# Mutating a helical minibinder against a SiaC family protein

The target is a SiaC family regulatory phosphoprotein domain-containing protein from Bacteroidota, possibly a single domain of it.

Target sequence: MKTQIPAQAKTPLVEKDLELNIIKIVGVLIPENPMLFFEELYSFTEEFLQKTKKLNLHVDLEYFNTSSARYLYDYLKKVIPISDLQLTWFYDSDDEDILESGKEFEELCKIKFEFVEK

Starting binder, 92 residues: GNEELSEELEEVYEELQEAHEANMEYIAENNPTADEVIDMYLNIVFQIIDVKRSLRRIGDRRLLRRVSRFLRRVVRELREVIEEAEAAEAAQ

Predicted complex (target, then binder):
Amino acid sequence: MKTQIPAQAKTPLVEKDLELNIIKIVGVLIPENPMLFFEELYSFTEEFLQKTKKLNLHVDLEYFNTSSARYLYDYLKKVIPISDLQLTWFYDSDDEDILESGKEFEELCKIKFEFVEK
Amino acid sequence: GNEELSEELEEVYEELQEAHEANMEYIAENNPTADEVIDMYLNIVFQIIDVKRSLRRIGDRRLLRRVSRFLRRVVRELREVIEEAEAAEAAQ
């Protein structure tokens, strides 16, 4: 069982903490082909959900490109119905774009996000 | 400079408004599937987000407010489309 998806130049670190039921996604998300990353992320998430349906998902992205935003939306729409999801959206206090993007995802996903200032 | 970039971004914004209006006409005339409508909306939404980020970076506050208002309207419309599609599935 993979404990993490290592960070690369254009894709974030993904790691889990089964004691806290957390998956963290940390870094930048600007790959030329987001499909490959999101296939791996979804598989990682499915393996996690085999052990617990409770998922505290921490999204801590410094930046993401437009094509990745669509895949992130699709990923969330697939995970929401198969889990007991709580989503925490992290943002730097000086990054209005990341905060506002989180609000837009919250609206589209129709679940409440927790917003945490770093 | 930034005035030229703002003019270019305003043209892109106007094209996105026109594309959204064209999408609404297409939807009314052709009654596409809910998935197709959602895809059309998402394509517009994420392009508006990209314009908004560019405007924030160059500091054009007036246009940023206009684009942000448009984005909020389109996202609200999309949420209603998604809710309607989910209700139709539940009724089956």

The target's site combines nonpolar and aromatic residues (Y63, F64, A69, Y73, F105, L108) with an acidic stretch (D95, E96, D97, E100, E104, E107) and the basic R70 and K110. The binder meets it with helices 2 and 3.

All structures and outcomes here are computed, not measured experimentally. Each trial mutates the best design so far, called the reference, and is compared with it.

## Trial 1: Q47R/R56K

With Q47R/R56K, both in helix 2, the design ranks better and becomes the reference. R47 rests against target T66, where glutamine had no lasting partner, while K56 keeps only the salt bridge to target D97. The pose also shifts, bringing binder I38 to target Y73 and binder Y41 to target E104 and L108, so the benefit may lie in the new seating.

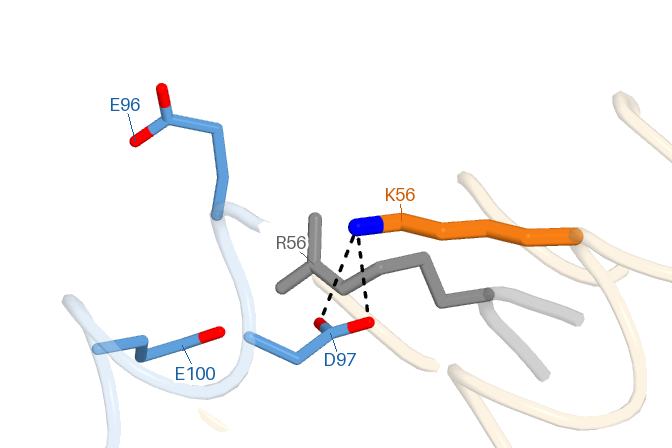
R56K near target E96, D97 and E100, with the old side chain gray, the new one orange and target residues blue. The close-ups each come from a single predicted structure, whose polar contacts are dashed; only those that persist from model to model count as bonds in the text.

## Trial 2: D50N/R79N

The predicted effect of D50N/R79N is negative, and the reference stands. In it, D50 of helix 2 hydrogen-bonds to target Y63, and R79 of helix 3 pairs with target E104. Neutral amides could weaken both links, but the variant cannot be placed reliably, so its contacts are unknown.

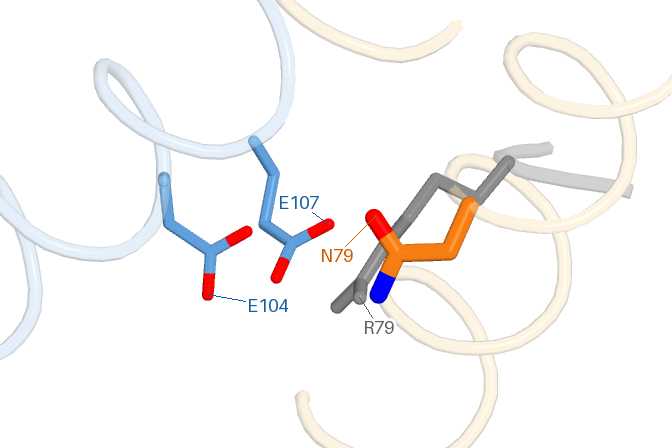
R79N overlaid on the earlier pose, beside target E104 and E107.

## Trial 3: E10L/V75P

E10L/V75P ranks better and is carried forward. Position 10, in helix 1, has no steady target contact either way. In helix 3, proline lies against target E104 as valine did, and binder V45 now joins it. These modest changes do not clearly explain the gain.

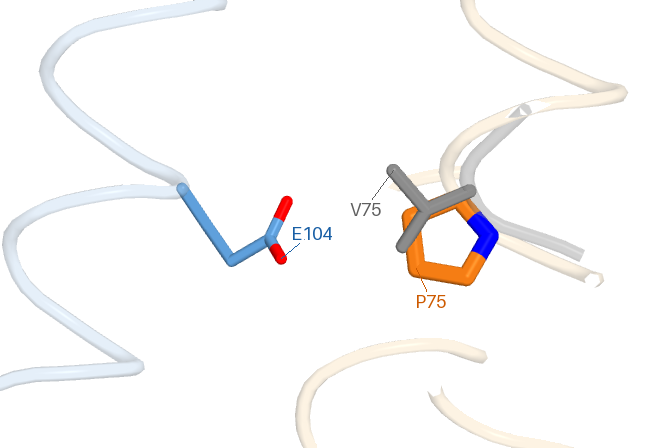
V75P beside target E104.

## Trial 4: D39Q/F46I

The helix 2 pair D39Q/F46I ranks worse and is dropped. Q39 gives up the salt bridge to target R70. F46 spreads across target F64, A69, S101, E104 and F105, whereas isoleucine reaches only F64 and T66. A short, branched side chain probably fills this largely nonpolar patch poorly.

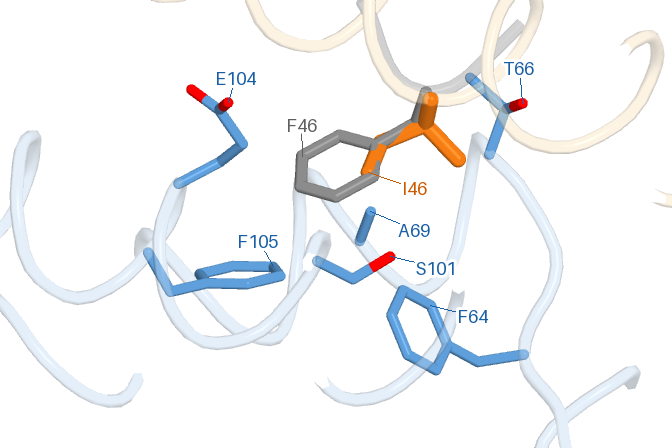
F46I among target F64, T66, A69 and F105.

## Trial 5: F46M/L71R

F46M/L71R ranks about level with the reference, which stays. Flexible methionine retains most of the ring's partners, including target F64, A69 and F105. In helix 3, R71 exchanges packing on target E100 for salt bridges to E100 and E104, yet the pair brings no net gain.

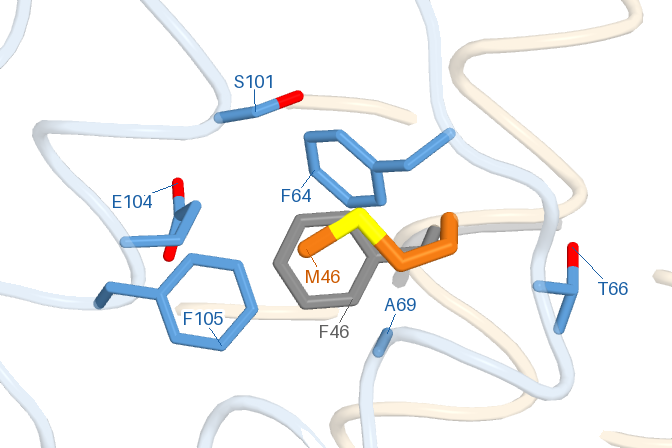
F46M among target F64, A69, S101 and F105.

## Trial 6: K56R/V81K

For K56R/V81K the predicted effect is positive, and both mutations are kept. Lysine at 56 pairs only with target D97, while arginine's broader charged group also engages E96. Binder R79 gains a salt bridge to target E107. Position 81, in helix 3, stays out of the interface, making R56 the likelier contributor, though it is not tested alone.

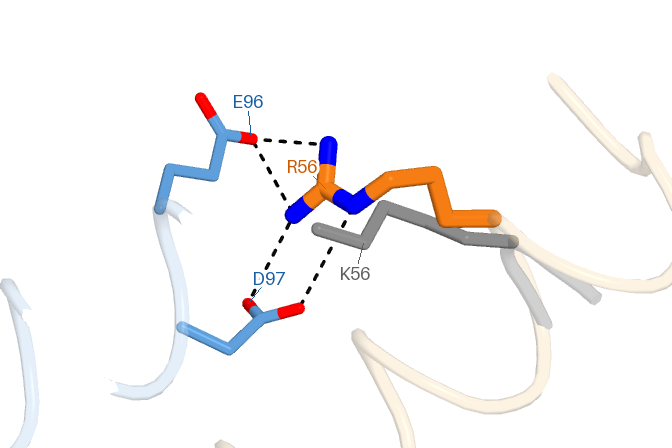
K56R beside target E96 and D97.

## Trial 7: Y41F/R56F

Y41F/R56F, in helix 2, ranks far worse and is discarded. F41 still lies against target E104 and L108 but lacks the hydroxyl that hydrogen-bonds to E104. F56 loses arginine's hold on target E96 and D97. Both mutations withdraw polar partners from acidic residues, and either may account for the drop.

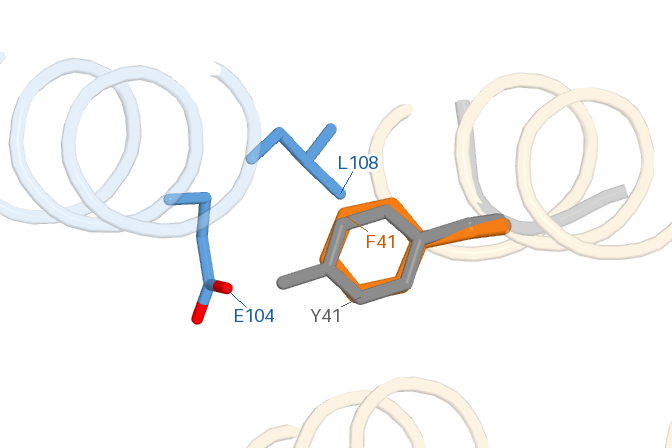
Y41F beside target E104 and L108.

## Trial 8: V45N/K52Q

V45N/K52Q has a strongly negative predicted effect, leaving the reference unchanged. In helix 2, V45 sits against target E104 and K52 pairs with target E100, but the amides only graze these residues. Lost packing and lost charge complementarity are both plausible causes.

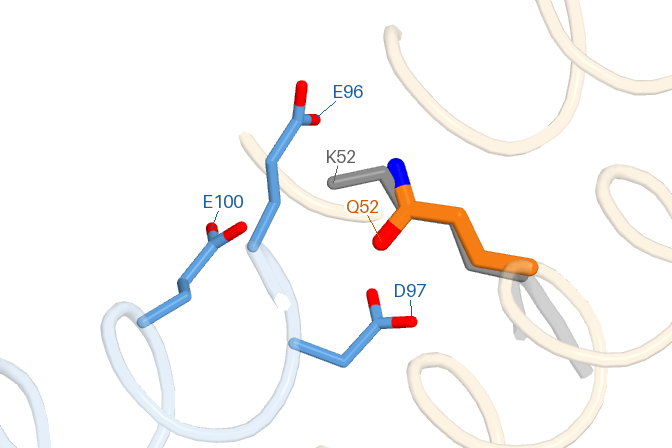
K52Q near target E96, D97 and E100.

## Trial 9: D35E/V45L

Lengthening two helix 2 side chains with D35E/V45L gives a design that ranks worse and is set aside. E35 preserves the salt bridge to target R70 but approaches target D74, which may repel it. L45 still meets target E104, although binder P75 no longer does, perhaps because the added bulk disturbs the fit.

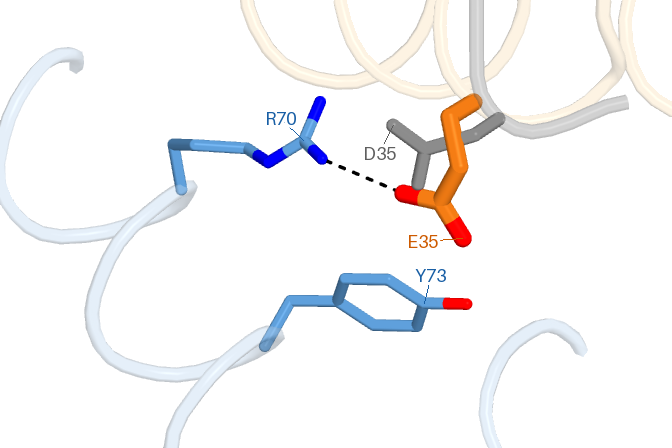
D35E beside target R70 and Y73.

## Trial 10: F46M/P75A

The predicted effect of F46M/P75A is roughly neutral, and neither mutation is adopted. M46 covers target F64, T66, A69 and S101, and binder L42 takes over the contact with target F105. A75 only brushes target E104, where proline packed. Methionine again appears an adequate substitute, and proline seems dispensable.

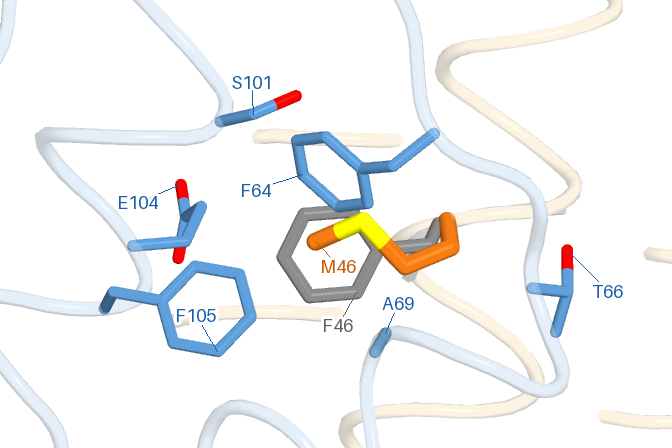
F46M with target F64, T66, A69 and S101.

## Trial 11: D39A/F46I

D39A/F46I ranks far worse, so the reference holds. A39 touches target R70 without a salt bridge, and I46 retains only target F64. Poor filling of the nonpolar patch is again a reasonable inference, but once more it coincides with the loss of charge at 39.

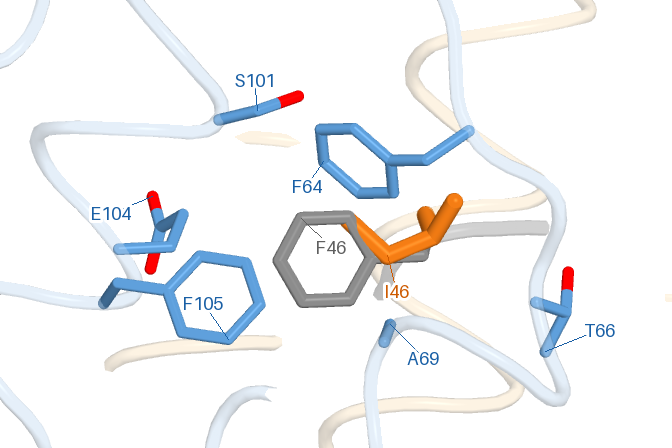
F46I with target F64, A69, S101 and F105.

## Trial 12: V45F/E86L

The variant V45F/E86L ranks worse and is not kept. F45 reaches target S101 as well as E104, but binder Y41 and L71 lose packing on target E104 and E100 respectively, suggesting crowding. In helix 3, L86 cannot replace glutamate's salt bridge to target K110.

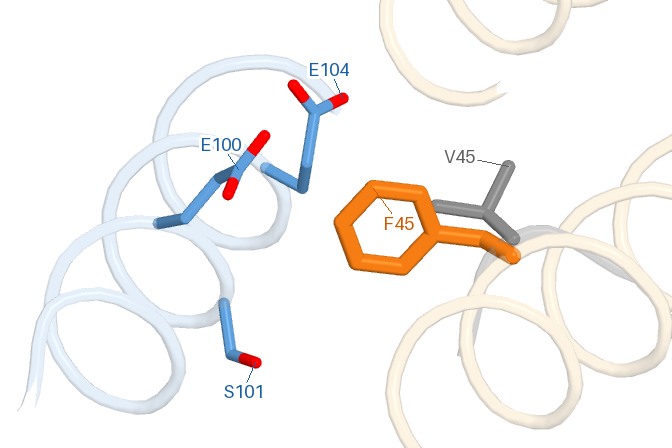
V45F near target E100, S101 and E104.

## Trial 13: D39G/Y41N

D39G/Y41N has a positive predicted effect and supplies the new reference. The smaller N41 preserves tyrosine's hydrogen bond to target E104 and its contact with L108. G39 surrenders the salt bridge to target R70, but binder D35, already paired with R70, adds a backbone hydrogen bond to it. Charge at 39 thus looks unnecessary here, which casts more suspicion on F46I in trials 4 and 11.

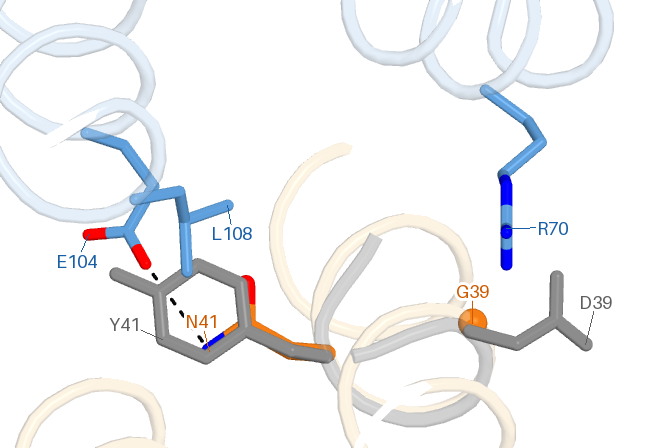
Y41N and D39G with target R70, E104 and L108.

## Trial 14: R56N/R79H

R56N/R79H ranks much the same, and the reference is retained. N56 leaves target E96 and D97, while H79 replaces the salt bridge to target E104 with a hydrogen bond. The contacts do not explain why this costs so little. Evidently R56 is not essential in this setting, so the drop in trial 7 may owe more to Y41F, or to phenylalanine itself at 56.

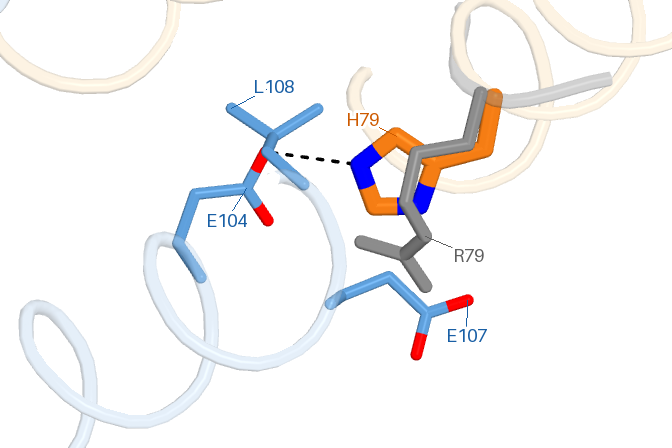
R79H beside target E104, E107 and L108.

## Trial 15: I49M/R79Y

With I49M/R79Y the predicted effect is negative, and both are dropped. In helix 2, position 49 moves from target D97 to E100 and S101. Y79 hydrogen-bonds to target E104 in place of a salt bridge. Histidine made that same exchange without net cost, so tyrosine's bulk or the methionine is a likelier cause than lost charge.

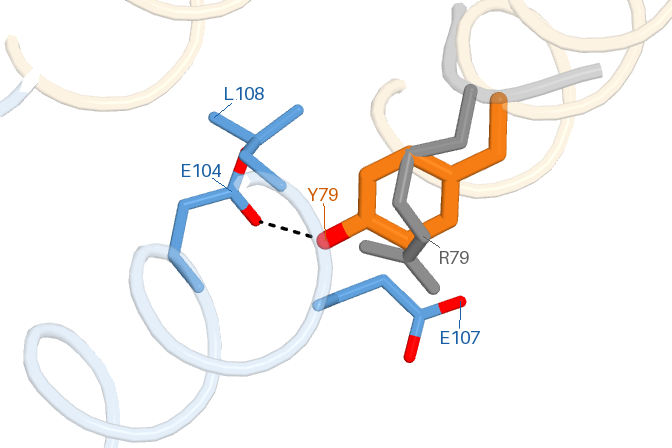
R79Y beside target E104, E107 and L108.

## Trial 16: R47S/R53S

R47S/R53S, in helix 2, ranks worse and is not carried forward. S47 scarcely reaches target T66. R53 lies along target Y63 and D97 and pairs with D95, whereas serine offers only a hydrogen bond to D97. Reach, charge or both seem to matter.

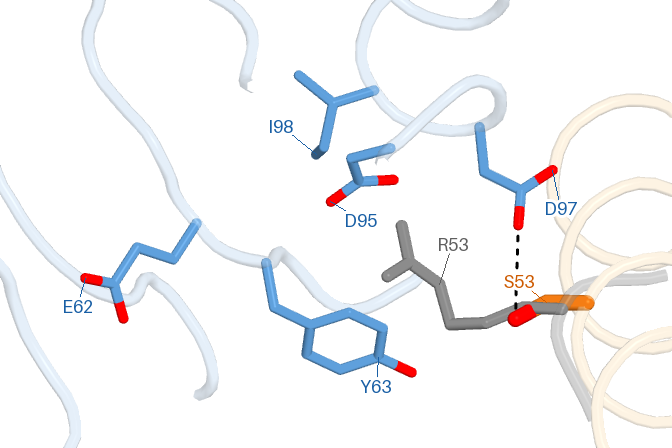
R53S near target Y63, D95 and D97.

## Trial 17: I38F/F46I

The predicted effect of I38F/F46I is strongly negative, and the reference remains. No dependable pose emerges, so any explanation is tentative. A ring at 38 may crowd target Y73, against which isoleucine rests, while I46 may again underfill the nonpolar patch.

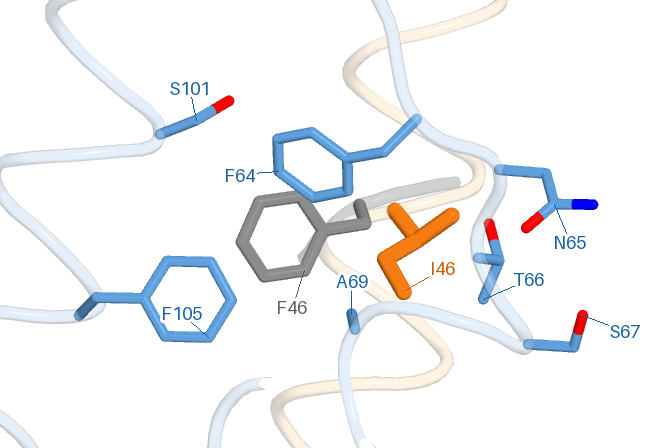
F46I overlaid on the earlier pose, among target F64, T66, A69 and F105.

## The final design

The best design is that of trial 13, which ranks far better than the start and has a confidently predicted interface. It carries E10L/D39G/Y41N/Q47R/V75P/V81K, with position 56 back at arginine.

Final sequence: GNEELSEELLEVYEELQEAHEANMEYIAENNPTADEVIGMNLNIVFRIIDVKRSLRRIGDRRLLRRVSRFLRRVPRELREKIEEAEAAEAAQ

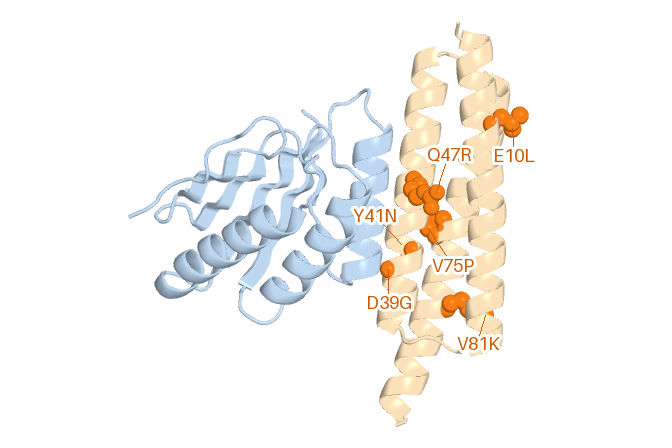
The final complex, with the target pale blue, the binder pale orange and side chains that differ from the start as orange spheres.

## What this target wants from a binder

The predictions favor an interface carried mainly by helix 2. Phenylalanine or methionine at 46 covers the patch around target F64 and A69, supported by aliphatic I38 and L42 near target Y73 and a compact valine at 45. Position 41 appears to need a hydrogen-bond donor for target E104.

Around this core, the favored designs place binder K52, R53 and R56 opposite the acidic stretch, D35 at target R70 and D50 at target Y63. Helix 3 adds R79 at target E104 and E86 at target K110. Charge seems negotiable at 39, 56 and 79.

The predictions argue against isoleucine at 46, larger or polar residues at 45, phenylalanine at 41 and 56, and serine at 47 and 53. Because every mutation was tested with a partner, these preferences remain inferences.